# Antibody design against a peptidase propeptide and YPEB domain-containing protein from Oceanospirillales

Target sequence: MKIRFAFLVMAVGMINQACAGSDITDAQVREWVAEGRIMSFVDIMAANKSRLDGRLLDLEIEQEDDSIVYEVEVLREDGEVREFHIDAASGSVLKEERDD

Starting antibody Fv, numbered sequentially along each chain: VH: EVQLVQSGAEVKKPGASVKVSCKASGYTFTVYDMHWVRQAPGQGLEWIGYIDLYKGKITYARKFQGRVTMTADTSTSTVYMELSSLRSEDTAVYYCARFELGFFSDDDYWGQGTLVTVSS VL: DVQVTQSPSSLSASVGDRVTITCRSSQSHLGFVAELFLSWYLHKPGKAPQLLIYEASNRASGVPDRFSGSGSGTDFTLTISSLQPEDFATYYCQQGFEEPYTFGQGTKVEIK

The predicted pose of the binder on its target:
Amino acid sequence: MKIRFAFLVMAVGMINQACAGSDITDAQVREWVAEGRIMSFVDIMAANKSRLDGRLLDLEIEQEDDSIVYEVEVLREDGEVREFHIDAASGSVLKEERDD
Amino acid sequence: EVQLVQSGAEVKKPGASVKVSCKASGYTFTVYDMHWVRQAPGQGLEWIGYIDLYKGKITYARKFQGRVTMTADTSTSTVYMELSSLRSEDTAVYYCARFELGFFSDDDYWGQGTLVTVSS
Amino acid sequence: DVQVTQSPSSLSASVGDRVTITCRSSQSHLGFVAELFLSWYLHKPGKAPQLLIYEASNRASGVPDRFSGSGSGTDFTLTISSLQPEDFATYYCQQGFEEPYTFGQGTKVEIK
């Protein structure tokens, strides 16, 4: 079963928000963190500090198949935009893409 | 090293305008935003607004809407804040700042402050 | 607009005391990321504000261990475990959850 949840608020200027109509709520994310099922995004940032640098442009949380994934878009100092897919349970970076 | 250097103190009469500059160095100017904060004597910190240099977005606190204008010159890495229709209550130290908020950083950076005195 | 309200507005304390300051947001926002956007500042007259705590609980560079931050959702706390002479100042929380990025009204910590 394929389920798409896309939702997030950005620091500056509340971007957006749901990308694809989402079933994941803030309360659900808090519950998953409290249960130890996933790491909070603050902990994800701390765990990936060496790879995440610059400016947070977008943050989404999605359930992809059997895993929960943070999708993070970052503006680097050099002006390049990067997108990270991070396993919410382990904090491991699954994918890093250049977003030209 | 990151530095924010502001223009010098100003003395103005009520009804005039003031334009404070903030020159940035030590980082990529257009990746970040620049905030302005003031403190009047005996008062708390007051957020005035910011300019998002990447998105080209500017937001002002409601209290200052219609009286403040923020601009930037990317060729000199300088942000300006102009406050018009000055009143004695606008007497304050004005700071520019690059906040940690929304960035992967463990500190923020502040200018040295610019005293603006409004007196008749 | 989101407003943050600090408590108390002022307090008197002695060196060595434990001091606790609270900051409450007027709105509950995206709860799982609210912590990312709550900061604490120390401010002394004639100097620029100094960041103490970012992301609700992370100490900024060079900030002593006696400062700690905690909280989530709408309720946040700054704790000074053992007050030192240099800690007499005014403390501010700031929310960065949504524009405008407002400061609390401040808490003045005075020597008893």
């Amino acid at each position: 079963m394929k389920i798409r949840f896309a939702f997030l608020v950005m620091a500056v200027g509340m971007i957006n928000q749901a990308c694809a109509g989402s079933d994941i709520t803030d309360a659900q994310v808090r519950e998953w963190v409290a249960e130890g099922r996933i790491m909070s995004f603050v902990d994800i940032m701390a765990a990936n500090k060496s790879r995440l640098d610059g400016r947070l442009l977008d943050l989404e949380i999605e359930q992809e198949d059997d895993s929960i994934v943070y999708e993070v878009e970052v503006l680097r100092e050099d002006g390049e935009v990067r997108e990270f897919h991070i396993d919410a349970a382990s904090g491991s970076v699954l994918k890093e893409e250049r977003d030209d | 090293e990151v530095q924010l250097v502001q223009s010098g103190a100003e003395v103005k009469k009520p009804g005039a305008s003031v334009k404070v500059s903030c020159k940035a160095s030590g980082y990529t100017f257009t990746v970040y935003d620049m905030h302005w904060v003031r403190q009047a004597p005996g008062q708390g910190l007051e957020w005035i607004g910011y300019i998002d240099l990447y998105k080209g977005k500017i937001t002002y606190a409601r209290k200052f809407q219609g009286r403040v204008t923020m601009t930037a010159d990317t060729s000199t890495s300088t942000v300006y804040m102009e406050l018009s229709s000055l009143r004695s209550e606008d007497t304050a130290v004005y700071y520019c700042a690059r906040f940690e908020l929304g960035f992967f950083s463990d500190d923020d950076y502040w200018g040295q402050g610019t005293l603006v005195t409004v007196s008749s | 607009d989101v407003q943050v309200t600090q408590s108390p507005s002022s307090l008197s304390a002695s060196v060595g005391d434990r001091v606790t300051i609270t900051c409450r947001s007027s709105q509950s926002h995206l709860g799982f990321v609210a912590e990312l956007f709550l900061s604490w500042y120390l401010h002394k007259p004639g100097k620029a504000p100094q960041l103490l705590i970012y992301e609700a609980s992370n100490r900024a560079s060079g900030v002593p261990d006696r400062f700690s931050g905690s909280g989530s959702g709408t309720d946040f706390t700054l704790t000074i475990s053992s007050l030192q002479p240099e800690d007499f100042a005014t403390y501010y929380c700031q929310q960065g959850f949504e524009e405008p990025y407002t400061f609390g009204q401040g808490t003045k910590v005075e020597i008893k």

Every structure and effect described here comes from computer prediction, not from measurement.

## The heavy-chain loops

What follows from changing heavy-chain tyrosine 54 to glutamate and phenylalanine 104 to valine? Tyr54 lies against target Leu57 and Leu75. Phe104 contacts target Met45, Leu52, Asp53, Leu56 and Val74, and shares a backbone hydrogen bond with Gly54. Predicted binding is far weaker than for the starting antibody, which remains the baseline. No reliable pose emerges, but both substitutions plausibly uncover hydrophobic surface.

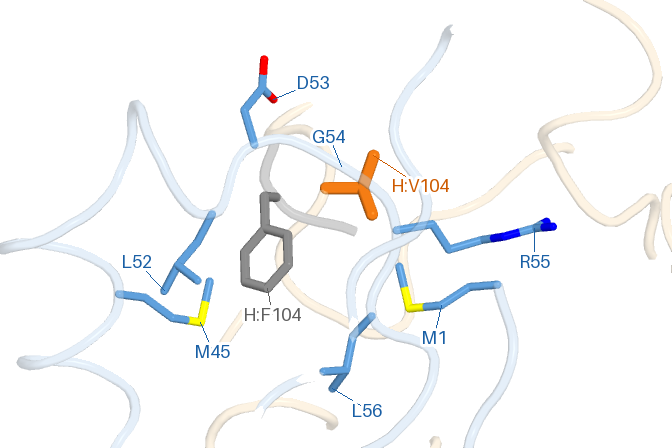
Heavy-chain phenylalanine 104 (gray) to valine (orange), with target Met45, Leu52 and Leu56 (blue). Each close-up shows one of several predicted models, with close polar atoms joined by dashes; the description keeps to bonds found in a majority of the models.

How does a design fare with heavy-chain tyrosine 32 changed to lysine and glycine 102 to tyrosine? Tyr32 hydrogen-bonds to target Glu77, and Gly102 pairs backbone to backbone with target Leu56. The pair is predicted to weaken binding, and the pose is uncertain. Lysine may be a poor stand-in for the ring despite complementing Glu77's charge, or tyrosine may crowd the backbone pairing.

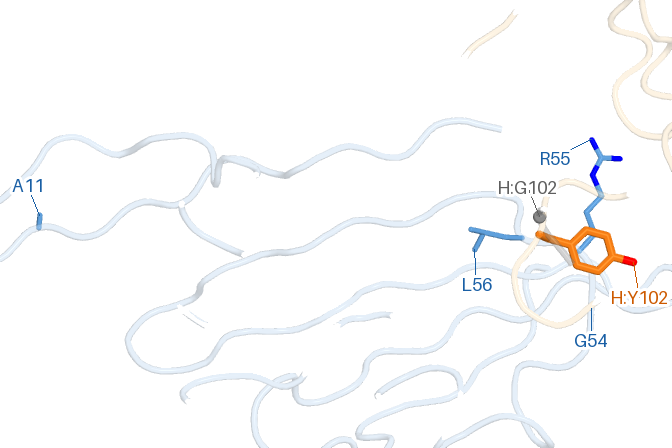
Heavy-chain glycine 102 to tyrosine, with target Gly54, Arg55 and Leu56.

What about heavy-chain tyrosine 54 to leucine, together with light-chain histidine 29 to tyrosine? Tyr54 covers target Leu57 and Leu75, while His29 only grazes target Asp26. Predicted binding is much weaker, with no dependable placement. Hydrophobicity alone may not replace the broad tyrosine ring, though the light-chain substitution could share the blame.

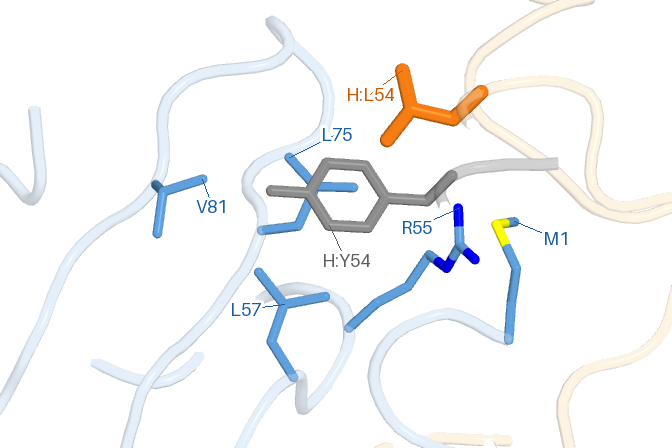
Heavy-chain tyrosine 54 to leucine, with target Arg55, Leu57 and Leu75.

What does heavy-chain phenylalanine 103 to leucine do alone? The ring rests against target Arg55. This substitution is predicted to weaken binding. Leucine's contacts cannot be assigned, but a flat aromatic face probably suits arginine better than a branched aliphatic group does.

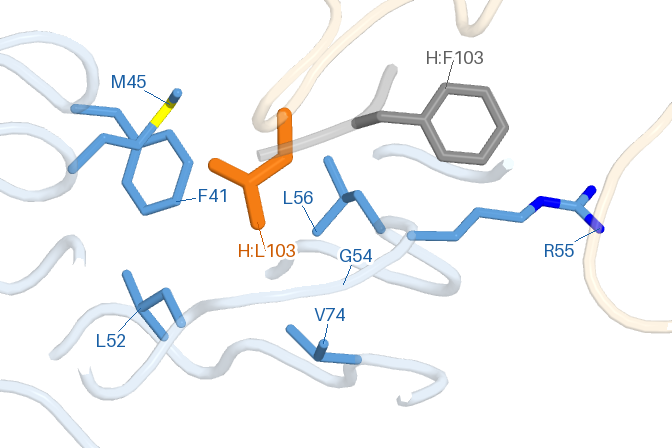
Heavy-chain phenylalanine 103 to leucine, with target Phe41, Arg55 and Leu56.

What comes of heavy-chain threonine 28 to glutamate and phenylalanine 104 to tryptophan? Thr28 hydrogen-bonds to target Glu77, and Phe104 sits among target Met45, Leu52 and Leu56. Binding is weaker in the prediction, and the pose is unresolved. Repulsion between glutamates is one possible cause, and an oversized ring is another.

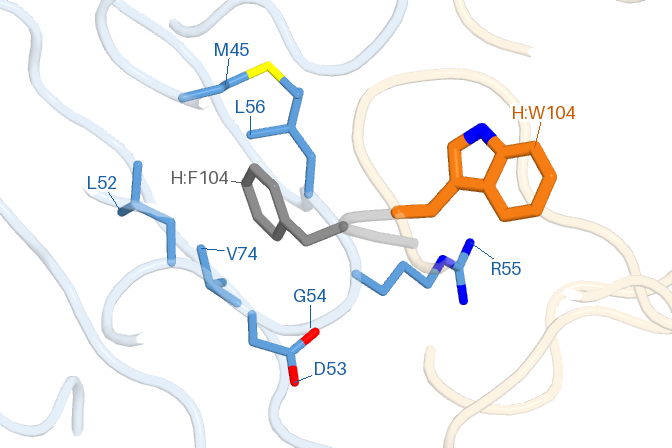
Heavy-chain phenylalanine 104 to tryptophan, with target Met45, Leu52 and Val74.

How does the interface respond to heavy-chain valine 31 to phenylalanine? Val31 touches target Leu75. Predicted binding is weaker. With no trustworthy structure, the reason is a guess: the space beside Leu75 may be too small for a ring.

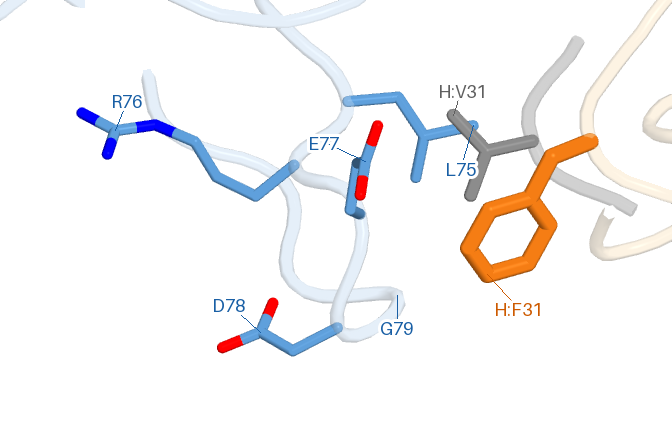
Heavy-chain valine 31 to phenylalanine, with target Leu75, Arg76 and Glu77.

What is the effect of heavy-chain tyrosine 50 to valine? Tyr50 makes no consistent contact with the target. The substitution is predicted to weaken binding and leaves the placement unclear. Contacts do not explain this, although the ring might support nearby antibody loops.

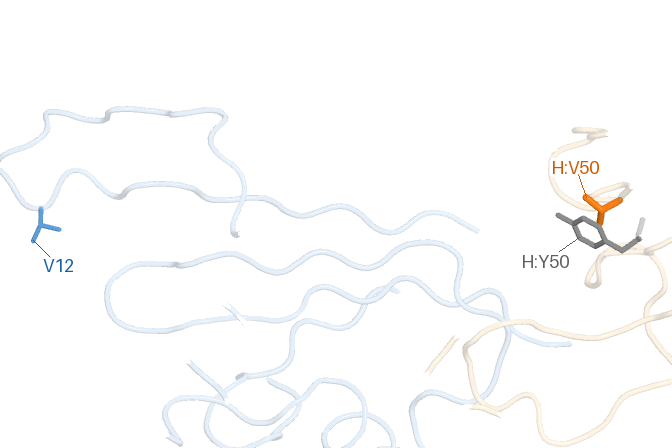
Heavy-chain tyrosine 50 to valine, with target Val12.

## The first loop of each chain and its neighbours

What happens with heavy-chain tyrosine 32 to histidine and light-chain glycine 31 to proline? Tyr32 hydrogen-bonds to target Glu77, and the Gly31 backbone to target Asp26. Predicted binding is stronger, and this design becomes the baseline.

In a shifted pose, His32 keeps the Glu77 bond and the Pro31 backbone bonds to target Arg30. Light-chain Phe32 gains a backbone bond to target Asp26. Heavy-chain Phe103 reaches target Leu56 as Gly102 and Phe104 release it, and Phe104 also leaves target Val74. Proline may stiffen its loop usefully, but neither substitution is tested alone.

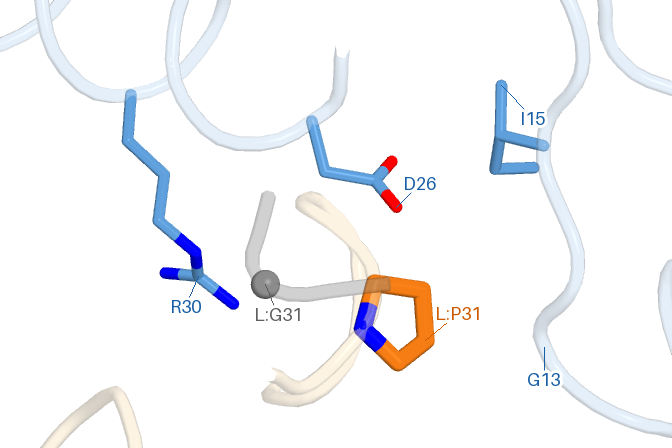
Light-chain glycine 31 to proline, with target Asp26 and Arg30.

Where do heavy-chain aspartate 33 to glutamine and light-chain leucine 30 to aspartate lead? Asp33 forms a salt bridge with target Arg55, while Leu30 brushes target Asp26 and Arg30. Predicted binding is about the same, so the baseline stays.

The pose moves, leaving Gln33 only just in reach of Arg55. Asp30 forms a salt bridge with Arg30 but sits against the like-charged Asp26, and light-chain Pro31 and Phe32 lose their backbone bonds to the target. Gains and losses may cancel.

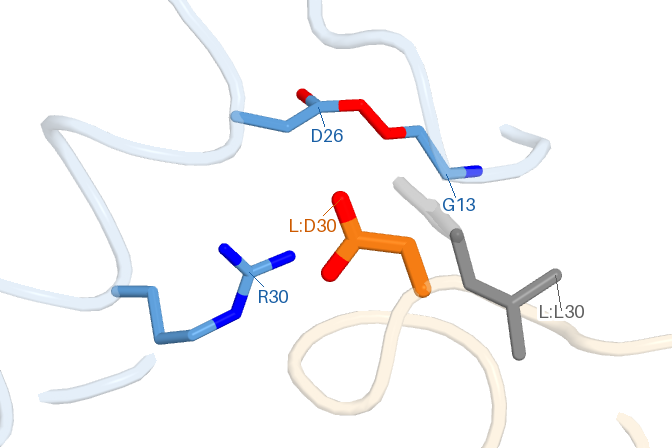
Light-chain leucine 30 to aspartate, with target Asp26 and Arg30.

What results from heavy-chain histidine 32 to glutamate and tyrosine 54 to glutamate? His32 bonds to target Glu77, and Tyr54 lies over target Leu57 and Leu75. Together they are predicted to weaken binding greatly, and no credible pose is found. One carboxylate would face another acid and the other a hydrophobic patch, both probably unfavorable.

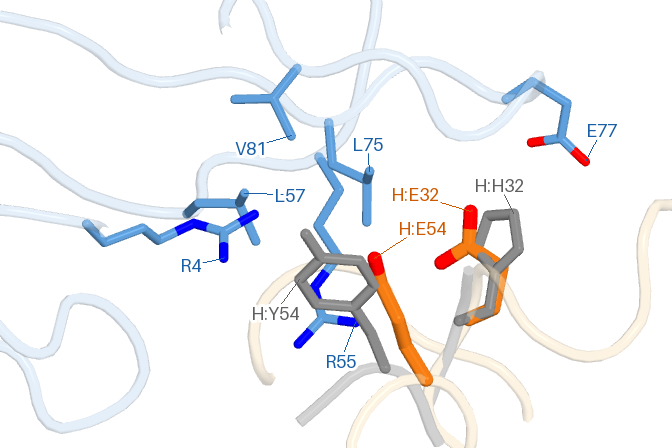
Heavy-chain histidine 32 and tyrosine 54 to glutamate, laid onto the earlier pose, with target Leu57, Leu75 and Glu77.

How do heavy-chain tyrosine 27 to phenylalanine and light-chain glutamate 99 to isoleucine compare with the baseline? Tyr27 skims target Glu77, and Glu99 has no regular target partner. Predicted binding is essentially unchanged, and neither is kept. The pose shifts, with Phe27 still skimming Glu77 and Ile99 grazing target Val12 and Gly13. Both positions seem peripheral.

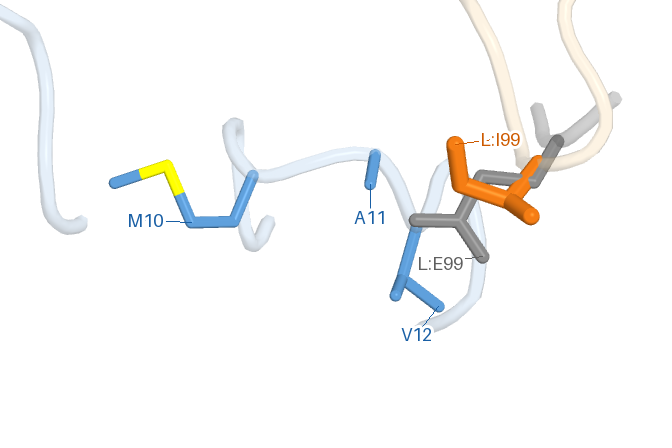
Light-chain glutamate 99 to isoleucine, with target Met10, Ala11 and Val12.

## The third loops and the surface around target Arg55

What does light-chain phenylalanine 97 to tyrosine bring? Phe97 has no lasting contact with the target. The substitution is predicted to strengthen binding and joins the baseline. Tyr97 makes no lasting contact either, though light-chain Glu55 now meets target Met45. The added hydroxyl may act indirectly, but the contacts do not show how.

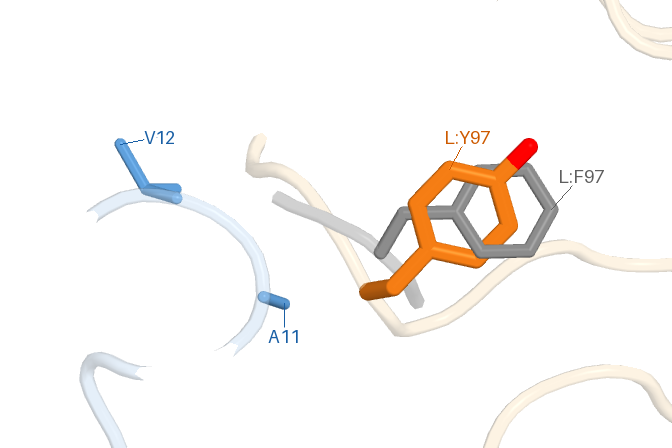
Light-chain phenylalanine 97 to tyrosine, with target Ala11 and Val12.

And heavy-chain phenylalanine 99 to methionine? Phe99 does not consistently reach the target. Predicted binding holds level, and the baseline is retained. Met99 also stays clear, while heavy-chain Phe103 loses contact with target Phe41, and Phe104 with target Arg55. The position appears to accept either hydrophobic side chain.

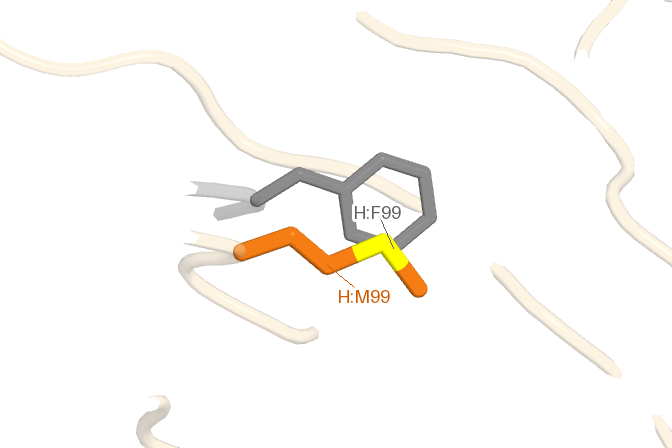
Heavy-chain phenylalanine 99 to methionine, with no target residue near enough to draw.

What if heavy-chain phenylalanine 99 to methionine comes with heavy-chain aspartate 33 to valine? Phe99 lacks a target partner, and Asp33 has its salt bridge to target Arg55. Predicted binding is stronger, and both substitutions enter the baseline.

The pose shifts, placing Val33 against target Met14, while Met99 remains out of contact. Heavy-chain Lys55 hydrogen-bonds to the Met14 backbone, and light-chain Phe37 meets target Ile15. Since methionine alone changes little, valine probably drives the gain, at least in this pairing. A hydrophobic seat for Met14 seems worth more than the salt bridge.

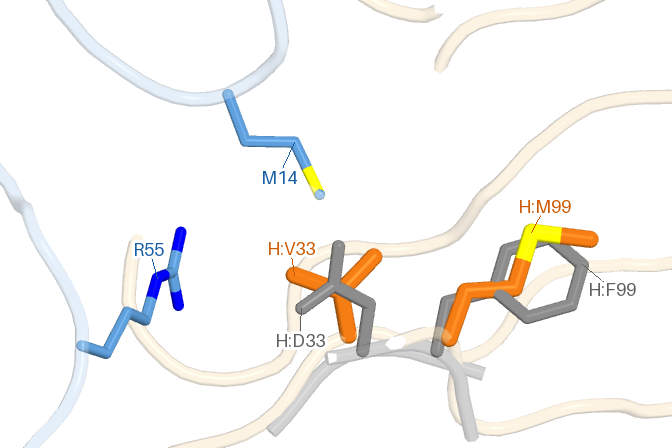
Heavy-chain aspartate 33 to valine and phenylalanine 99 to methionine, with target Met14 and Arg55.

How does heavy-chain lysine 55 to asparagine turn out? Lys55 bonds to the backbone of target Met14 but lies near the positive target Arg55. Predicted binding is similar, so lysine stays. In an altered pose, Asn55 brushes target Phe5 and Ala6, and heavy-chain Tyr54 leaves target Leu57. Relief from repulsion may offset the lost contacts.

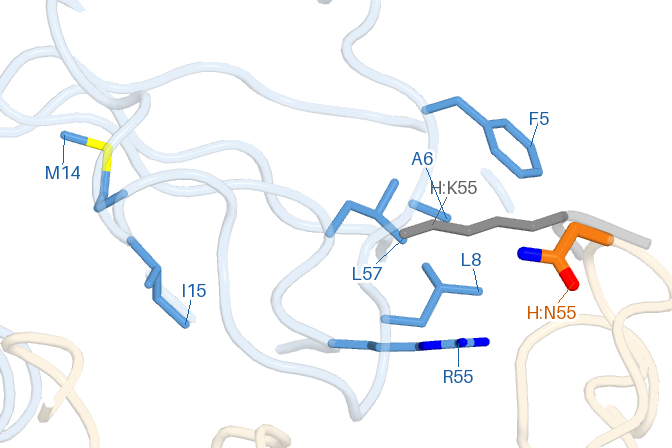
Heavy-chain lysine 55 to asparagine, with target Phe5, Ala6, Met14 and Arg55.

What follows from heavy-chain phenylalanine 103 to tyrosine? Phe103 leans on target Arg55. Predicted binding hardly changes, and the baseline stands. Tyr103 keeps that contact, and heavy-chain Phe104 regains target Leu56. Alongside the earlier leucine result, this suggests that the aromatic ring is what matters.

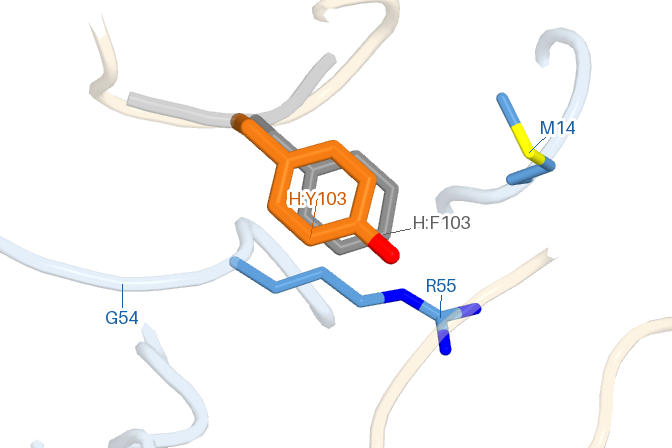
Heavy-chain phenylalanine 103 to tyrosine, with target Met14, Gly54 and Arg55.

## The whole interface

The best design carries heavy-chain tyrosine 32 to histidine, aspartate 33 to valine and phenylalanine 99 to methionine, with light-chain glycine 31 to proline and phenylalanine 97 to tyrosine. Its predicted binding is far stronger than the starting antibody's, and its interface is modelled with moderate confidence.

Its sequence: VH: EVQLVQSGAEVKKPGASVKVSCKASGYTFTVHVMHWVRQAPGQGLEWIGYIDLYKGKITYARKFQGRVTMTADTSTSTVYMELSSLRSEDTAVYYCARMELGFFSDDDYWGQGTLVTVSS VL: DVQVTQSPSSLSASVGDRVTITCRSSQSHLPFVAELFLSWYLHKPGKAPQLLIYEASNRASGVPDRFSGSGSGTDFTLTISSLQPEDFATYYCQQGYEEPYTFGQGTKVEIK

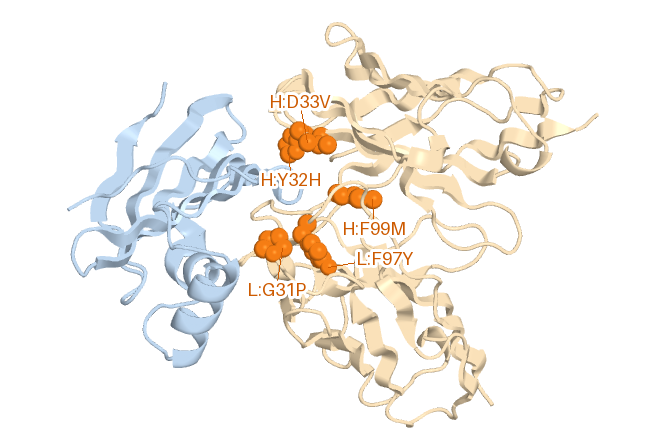
The final complex, with the target pale blue, the antibody pale orange and the substituted side chains as orange spheres.

On the heavy chain, the predictions favor an aromatic ring at 103 against target Arg55 and a compact side chain at 31 beside target Leu75. A small hydrophobic residue at 33 joins His35, Tyr50 and Leu101 around target Met14. Evidence from paired substitutions also supports Tyr54 over target Leu57 and Leu75, Phe104 by target Gly54, and hydrogen-bonding partners such as Thr28 and His32 for target Glu77.

On the light chain, the favored design has Pro31 bonded through its backbone to target Arg30, and Tyr97, in the final pose, likewise to target Gly13. Hydrophobic side chains supply much of the remaining contact: Phe32 sits among target Val29, Leu59, Ile61 and Tyr70, and Leu36 against target Phe41, Val42 and Met45.

The predictions argue against a bulky ring at heavy-chain 31 and against removing the rings at heavy-chain 50 or 103. More tentatively, because these substitutions come only in pairs, they discourage acids at heavy-chain 28, 32 or 54, lysine at 32, leucine at 54, bulk at 102 and resizing Phe104.